# Side-chain replacements in a nanobody against a DUF4363 protein

The target was a DUF4363 family protein from Bacillota.

Target sequence: MKKELIAGTLLILLLAASYYNVYWLDRFVGELEDEVILSRACMEAGQFTDAEASLRRAIDRWIAADGYTHIFIRHSEIDSATDAFYDLLSDVKARDTESAVGSTEKVMAHLQGLVGMERPTLGSIF

Starting nanobody, numbered sequentially along the chain: EVQLQASGGGFVQPGGSLRLSCAASGYTFSDYATGWFRQAPGKEREFVSAIMSDGDGSTYYADSVKGRFTISRDNSKNTVYLQMNSLRAEDTATYYCAPLGRPFYYSSGNFLDYWGQGTQVTVSS

Predicted complex (target, then binder):
């Protein structure tokens, strides 16, 4: 009886933790997208220092979460997104607004793909 | 469905002030970053200001409007504002509000593909 209550509590906690992880990933990706788009907006306004600062905030958050994102995301997808971030950073540092538009689209596509891969798993539970 | 509606435009003399409002349905502004953009006839759309979704609501401005425009958010009304002071003739444009990334995804290389109609601001002597 005591062991069954403990097992039930652990299952509820695991379910709650899984739901929180999906919510966290969705919020995390959204915050990255916002910083990337702000970086592009700054590039188009000629504010290159602000553009680099915004993109570096996104990259720093992406890198800092690396161990956590490997739980949910295939290693190859993480590497591809990281490469796209650094390609965009190269364009921003070169003040190449035209190339940065295309690089921004690639980063956004990678980020949108991350959210899509996660949703079907938790949506199926509910 | 998520929709954004900009309003509050009008005609003003140079040095005047206007306050633009951006109301959304279908989502909560405090959860997402919102930007103001403008487009004058014959010119490309340009960034004006943004308010981020972080807890402090960090704000950013184009150099051309720093010190004159102020972006703010009223969570109780689910509305983002752009206070425009010391208006100049070059501020004449149609002003649009849009989320920077979410809840819309931009896939075409133009992150403003899903604009609303915007609101006209005309500054004339």
């Amino acid at each position: 009886m005591k062991k069954e209550l403990i097992a039930g509590t652990l299952l509820i906690l695991l379910l709650a933790a899984s739901y929180y992880n999906v919510y966290w990933l969705d919020r995390f990706v959204g915050e990255l997208e916002d910083e990337v788009i702000l970086s592009r907006a700054c590039m188009e306004a000629g504010q290159f220092t602000d553009a680099e600062a915004s993109l570096r905030r996104a990259i720093d958050r992406w890198i800092a979460a690396d161990g956590y994102t490997h739980i949910f995301i295939r290693h190859s997808e993480i590497d591809s997104a990281t490469d796209a971030f650094y390609d965009l950073l190269s364009d921003v540092k070169a003040r190449d607004t035209e190339s940065a538009v295309g690089s921004t689209e690639k980063v956004m596509a990678h980020l949108q793909g991350l959210v899509g891969m996660e949703r079907p798993t938790l949506g199926s539970i509910f | 469905e998520v929709q954004l509606q900009a309003s509050g435009g009008g005609f003003v003399q140079p040095g005047g002030s206007l306050r633009l409002s951006c109301a959304a349905s279908g989502y909560t502004f405090s959860d997402y970053a919102t930007g103001w953009f403008r487009q004058a006839p014959g010119k490309e759309r340009e960034f004006v200001s943004a308010i981020m979704s972080d807890g402090d609501g960090s704000t950013y401005y184009a150099d051309s409007v720093k010190g004159r425009f102020t972006i703010s958010r009223d969570n109780s009304k689910n509305t983002v504002y752009l206070q425009m002071n010391s208006l100049r003739a070059e501020d004449t444009a149609t002003y649009y509000c849009a989320p920077l990334g979410r809840p819309f995804y931009y896939s075409s290389g133009n992150f403003l593909d899903y604009w609303g109609q915007g609101t006209q601001v005309t500054v004339s002597s």

All structures and binding changes were predicted by computation, not measured.

## 1. p.Ala50Val

Replacing the binder's Ala50, in CDR2, gave higher predicted affinity. Alanine had only grazed target Leu38, whereas valine packed against it, probably making a better hydrophobic fit. The pose also shifted: binder Phe37 gained contact with target Ala41, and binder Phe47 with target Gln47 and Asp50. Binder Met52 and Tyr60 left Leu38, and Tyr60 lost its hydrogen bond to target Arg57. Val50 was carried forward.

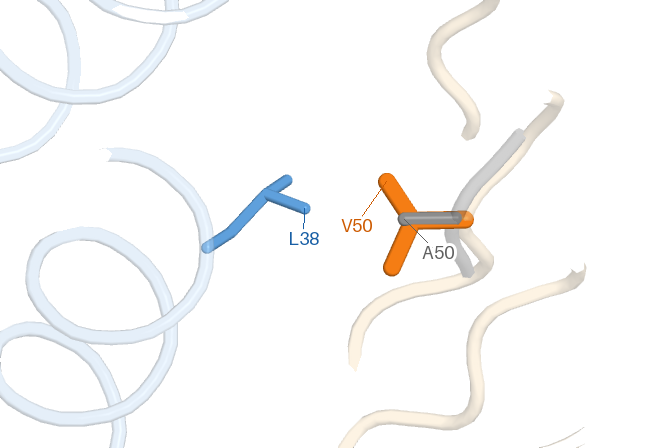
The p.Ala50Val replacement beside target Leu38, with the old binder laid onto the new pose (old side chain gray, new orange, target blue). Dashes in these pictures mark polar contacts in a single prediction; the discussion ignores those that don't recur across predictions.

## 2. p.Arg102Ile

This CDR3 variant ranked far worse than the best design so far. Binder Arg102 had lain against target Glu33, Met108 and Gln112, but with isoleucine no reliable pose emerged. A short, branched hydrocarbon may have lacked the reach and positive charge suited to this partly acidic patch.

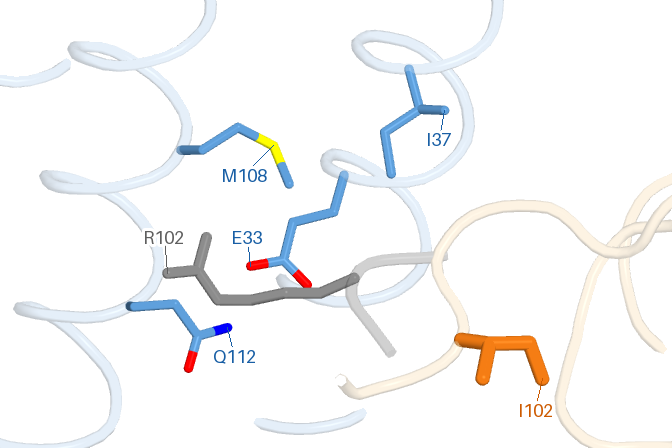
The p.Arg102Ile variant laid onto the earlier pose, with target Glu33, Ile37, Met108 and Gln112.

## 3. p.Arg102Tyr

Predicted affinity was also much lower with tyrosine at this position, and the binder could not be placed confidently. Tyrosine is large and can form hydrogen bonds, so bulk and polarity alone apparently could not substitute for arginine's flexible, charged side chain near target Glu33. Arg102 stayed.

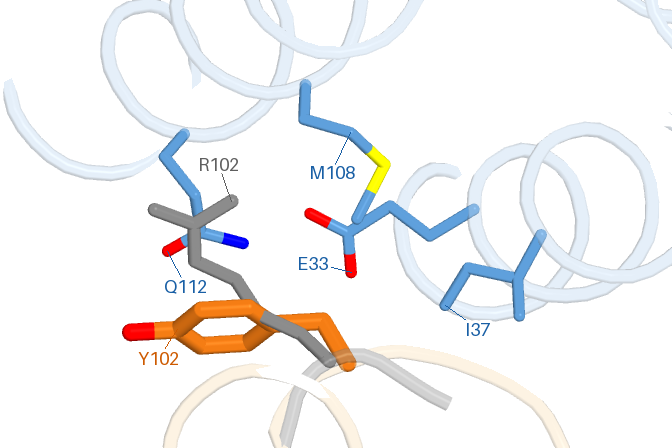
The p.Arg102Tyr variant on the earlier pose, beside target Glu33, Ile37, Met108 and Gln112.

## 4. p.Gly101Ile and p.Arg102Thr

Together, these CDR3 replacements ranked far worse and were dropped. Binder Gly101 had made a backbone hydrogen bond to target Asp34, and the variant had no dependable pose. Isoleucine may have restricted the loop's shape, but losing Arg102 had already proved costly, so the effect of replacing glycine could not be separated.

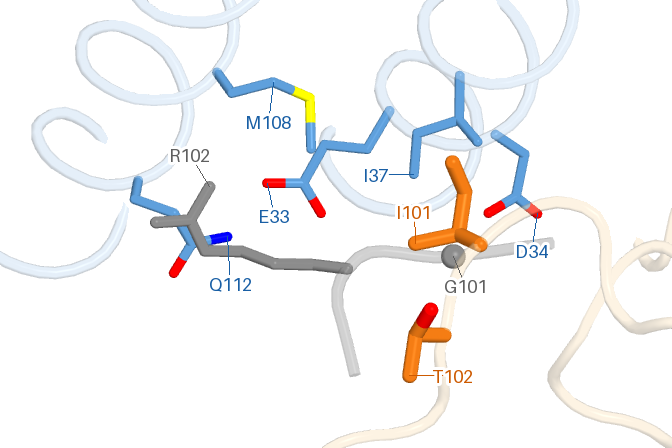
The p.Gly101Ile and p.Arg102Thr replacements on the earlier pose, with target Glu33, Asp34, Ile37, Met108 and Gln112.

## 5. p.Ser53Pro

Proline in CDR2 gave much lower predicted affinity and was not kept. Binder Ser53 had brushed target Arg27, Glu31 and Asp34, while proline brushed only Asp34. Next door, binder Asp54 lost a salt bridge to target Arg61. Proline constrains the backbone, so it may have disturbed the loop even from a position with little direct contact.

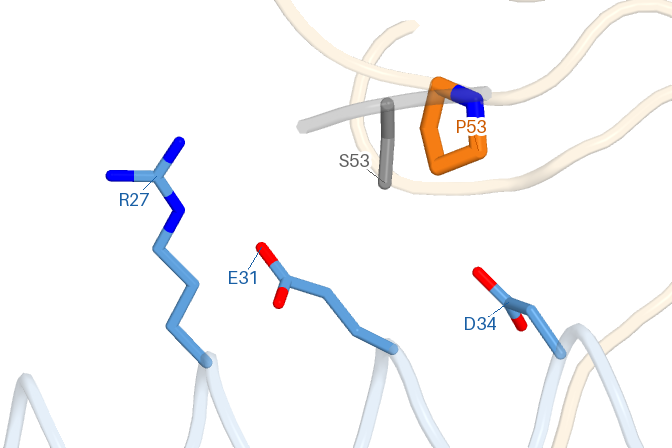
The p.Ser53Pro replacement near target Arg27, Glu31 and Asp34.

## 6. p.Ser58Tyr and p.Leu100Arg

This pair ranked far worse than the best design so far. Binder Ser58, in CDR2, had made no consistent target contact, while Leu100, in CDR3, had packed against target Leu38. The variant's placement was uncertain. Putting a charge into a hydrophobic contact was a plausible cause, although the new tyrosine could also have contributed.

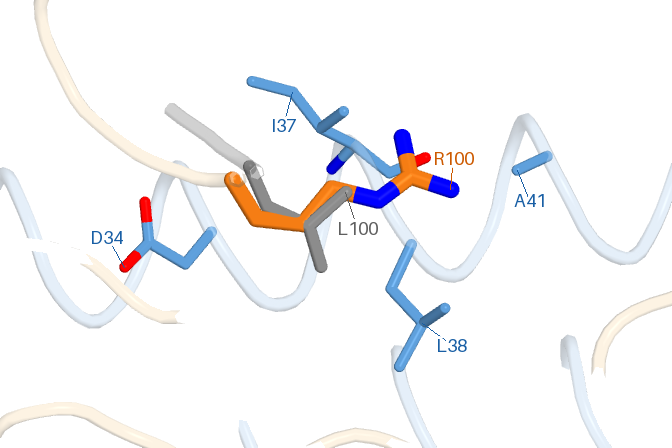
The p.Leu100Arg replacement laid onto the earlier pose, with target Asp34, Ile37, Leu38 and Ala41.

## 7. p.Leu100Lys

With lysine as the only replacement, predicted affinity was again much lower. No trustworthy pose remained to compare with leucine's packing against target Leu38. Although target Asp34 lay nearby, its charge probably could not repay the cost of moving lysine out of water into otherwise nonpolar surroundings. The binder kept Leu100.

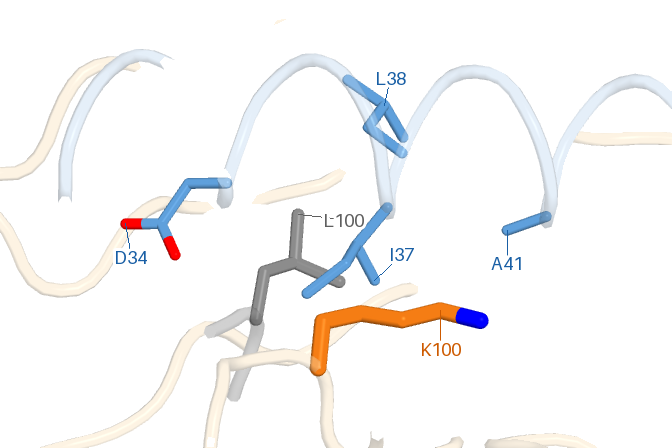
The p.Leu100Lys replacement among target Asp34, Ile37, Leu38 and Ala41.

## 8. p.Tyr105Phe

Removing one hydroxyl group from CDR3 made the design rank far worse. Binder Tyr105 had packed against target Ile37, Arg40, Glu105 and Met108 and formed hydrogen bonds with Arg40 and Glu105. Phenylalanine preserved the ring yet yielded no convincing pose, suggesting that the hydroxyl's polar contacts helped anchor the loop.

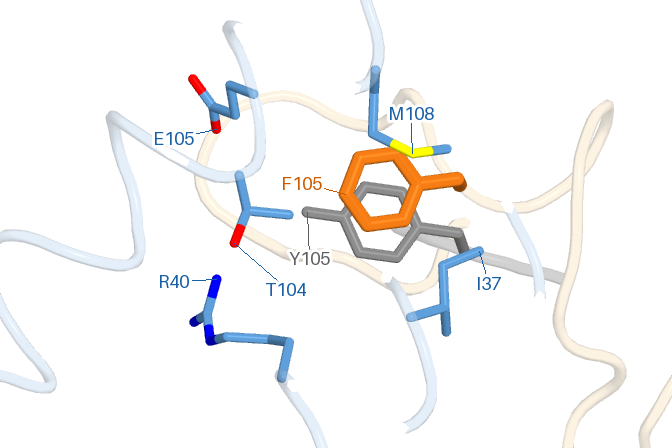
The p.Tyr105Phe replacement with target Ile37, Arg40, Thr104, Glu105 and Met108.

## 9. p.Tyr105Asn

Asparagine likewise ranked far worse than tyrosine, leaving the pose unresolved. It can form hydrogen bonds, but was probably too short to reach target Arg40 and Glu105 while covering Ile37 and Met108. Both ring and polar tip seemed necessary, and binder Tyr105 was retained.

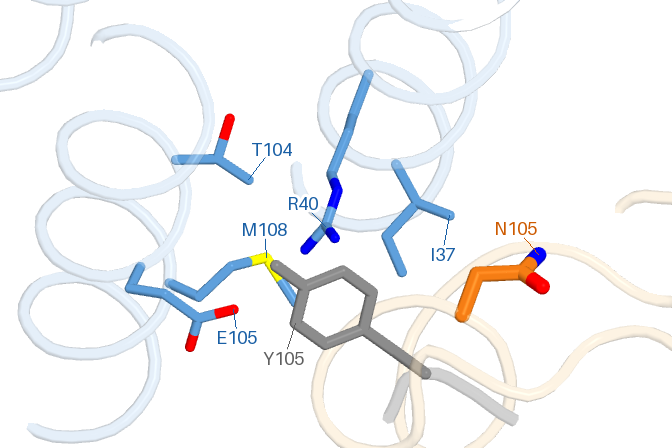
The p.Tyr105Asn variant on the earlier pose, with target Ile37, Arg40, Thr104, Glu105 and Met108.

## 10. p.Phe29Ile and p.Leu100Ala

Predicted affinity was much lower for this variant, which was set aside. Binder position 29, in CDR1, had no stable target contact before or after. At position 100, packing against target Leu38 dwindled to glancing contact with Asp34, Ile37 and Leu38. Binder Arg102 exchanged target Met108 and Gln112 for Gly30, and binder Phe37 left target Ala41. Lost hydrophobic bulk may have unsettled CDR3, though an indirect effect of Ile29 remained possible.

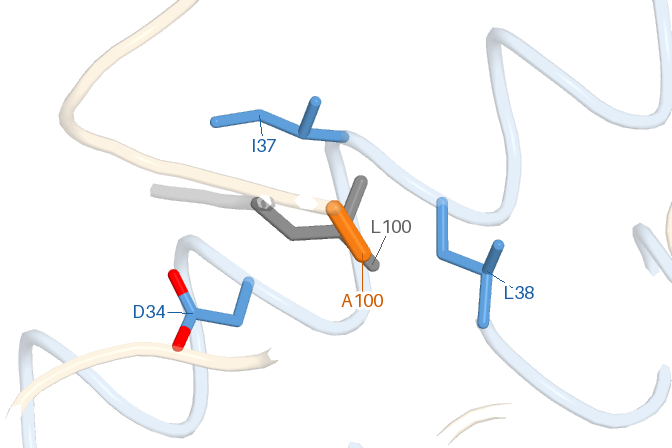
The p.Leu100Ala replacement facing target Asp34, Ile37 and Leu38.

## 11. p.Met52Arg

Arginine at this CDR2 position ranked far worse, so Met52 stayed. The binder's methionine had rested against target Glu35, and the variant could not be positioned reliably. Nearby acidic residues might have been expected to suit arginine, so the contacts did not explain the result.

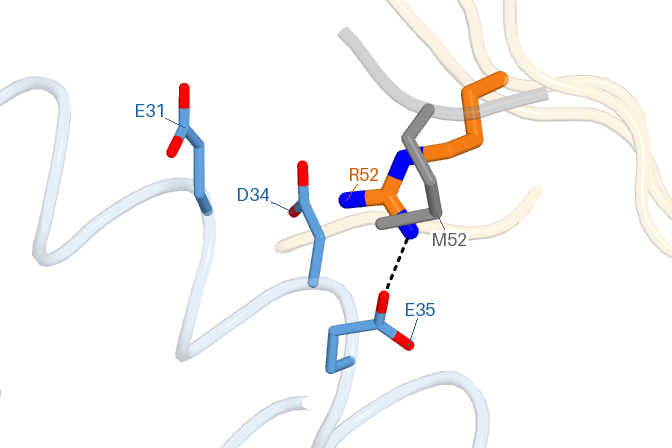
The p.Met52Arg replacement near target Glu31, Asp34 and Glu35.

## 12. p.Ser53Arg

One position along, arginine gave higher predicted affinity. Where serine had made only marginal contacts, binder Arg53 formed a salt bridge with target Asp34, packed against target Gly30 and hydrogen-bonded to its backbone. Binder Asp63 also gained a backbone hydrogen bond to target Asp50. These gains apparently outweighed the contacts lost between binder Ala33 and target Asp34, and between binder Phe37 and target Ala41. Arg53 joined Val50 in the best design so far.

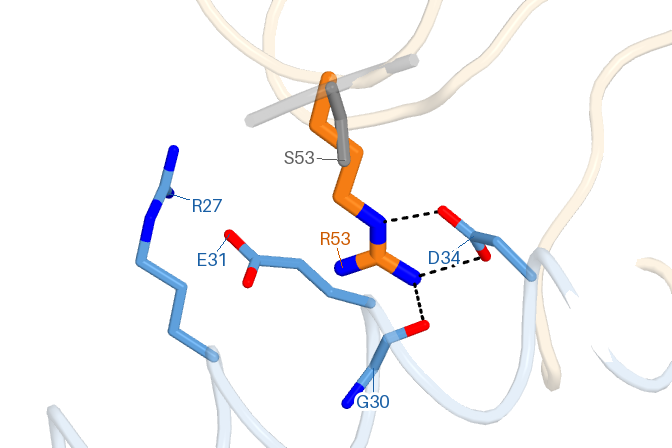
The p.Ser53Arg replacement with target Arg27, Gly30, Glu31 and Asp34.

## 13. p.Phe111Leu

This CDR3 variant ranked about the same as the best design so far. Binder Phe111 had packed against target Ile37 and Ala41, and leucine lay against Arg40 and Ala41. One sizeable hydrophobic side chain seemed able to stand in for another, but with no clear gain, phenylalanine was kept.

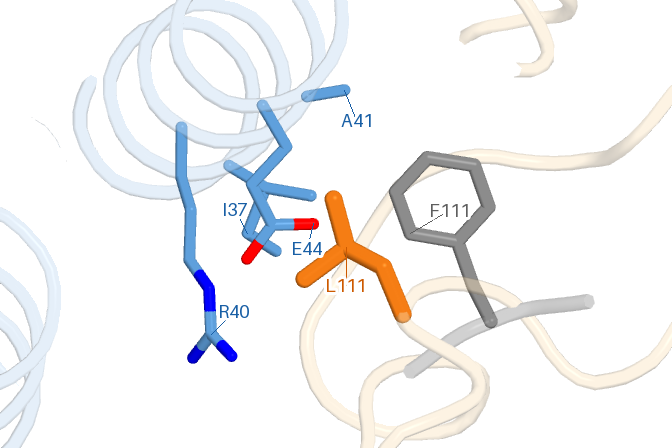
The p.Phe111Leu replacement beside target Ile37, Arg40, Ala41 and Glu44.

## 14. p.Arg53Gln

Exchanging the binder's new arginine for glutamine left predicted affinity much lower. The salt bridge to target Asp34 and the contacts with target Gly30 disappeared, and glutamine merely skimmed Arg27, Glu31 and Asp34. This supported the inference that charge and reach mattered here more than polarity alone. Arg53 remained.

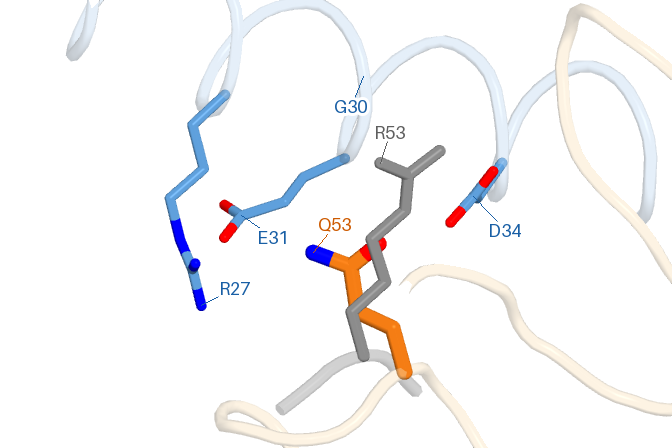
The p.Arg53Gln replacement with target Arg27, Gly30, Glu31 and Asp34.

## 15. p.Ala33Ser and p.Pro103Lys

The variant ranked better, and both replacements were kept. In CDR1, binder Ala33 had scarcely reached target Asp34, whereas serine hydrogen-bonded to it. In CDR3, neither proline nor lysine at position 103 made lasting target contact. Binder Leu100 gained packing against Asp34, and binder Gly101 a backbone hydrogen bond to it. Binder Arg53 lost its hydrogen bond to target Gly30 but gained a backbone one to target Arg27. Serine offered the more direct explanation, yet removing proline could have let CDR3 settle differently, so neither earned sole credit.

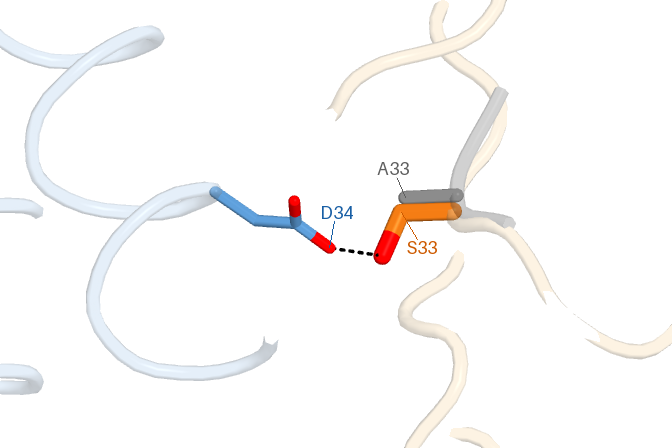
The p.Ala33Ser replacement beside target Asp34.

## The resulting design

The best design overall carried p.Ala33Ser, p.Ala50Val, p.Ser53Arg and p.Pro103Lys. It ranked far better than the starting nanobody, and its interface was predicted with confidence.

Final sequence: EVQLQASGGGFVQPGGSLRLSCAASGYTFSDYSTGWFRQAPGKEREFVSVIMRDGDGSTYYADSVKGRFTISRDNSKNTVYLQMNSLRAEDTATYYCAPLGRKFYYSSGNFLDYWGQGTQVTVSS

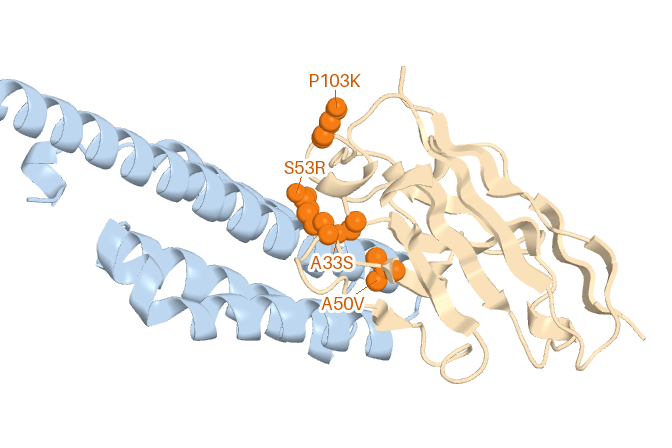
The whole final complex, with the target pale blue, the binder pale orange and side chains that differ from the start as orange spheres.

## What the predictions favored

The predictions favored surrounding target Asp34 with complementary partners: a long, positive side chain at binder position 53, a backbone hydrogen bond from Gly101 and, less certainly, a small hydroxyl-bearing residue at position 33.

Farther along the target helix, Ile37, Leu38 and Ala41 suited hydrophobic partners. Binder Val50 and the framework residues Phe37 and Phe47 covered Leu38, while either phenylalanine or leucine at binder position 111 covered Ala41. Leucine fared best among the residues tried at binder position 100, finally resting against Asp34.

In CDR3, the predictions favored keeping Arg102, which ended with a salt bridge to target Glu33, and Tyr105, which combined ring packing with hydrogen bonds to target Arg40 and Glu105. They argued against replacing either, against proline or glutamine at binder position 53, and against positive charge at 52 or 100. Even on this acidic surface, nearby carboxylates were not enough to justify an added charge: its one clear predicted benefit came where it formed a specific salt bridge.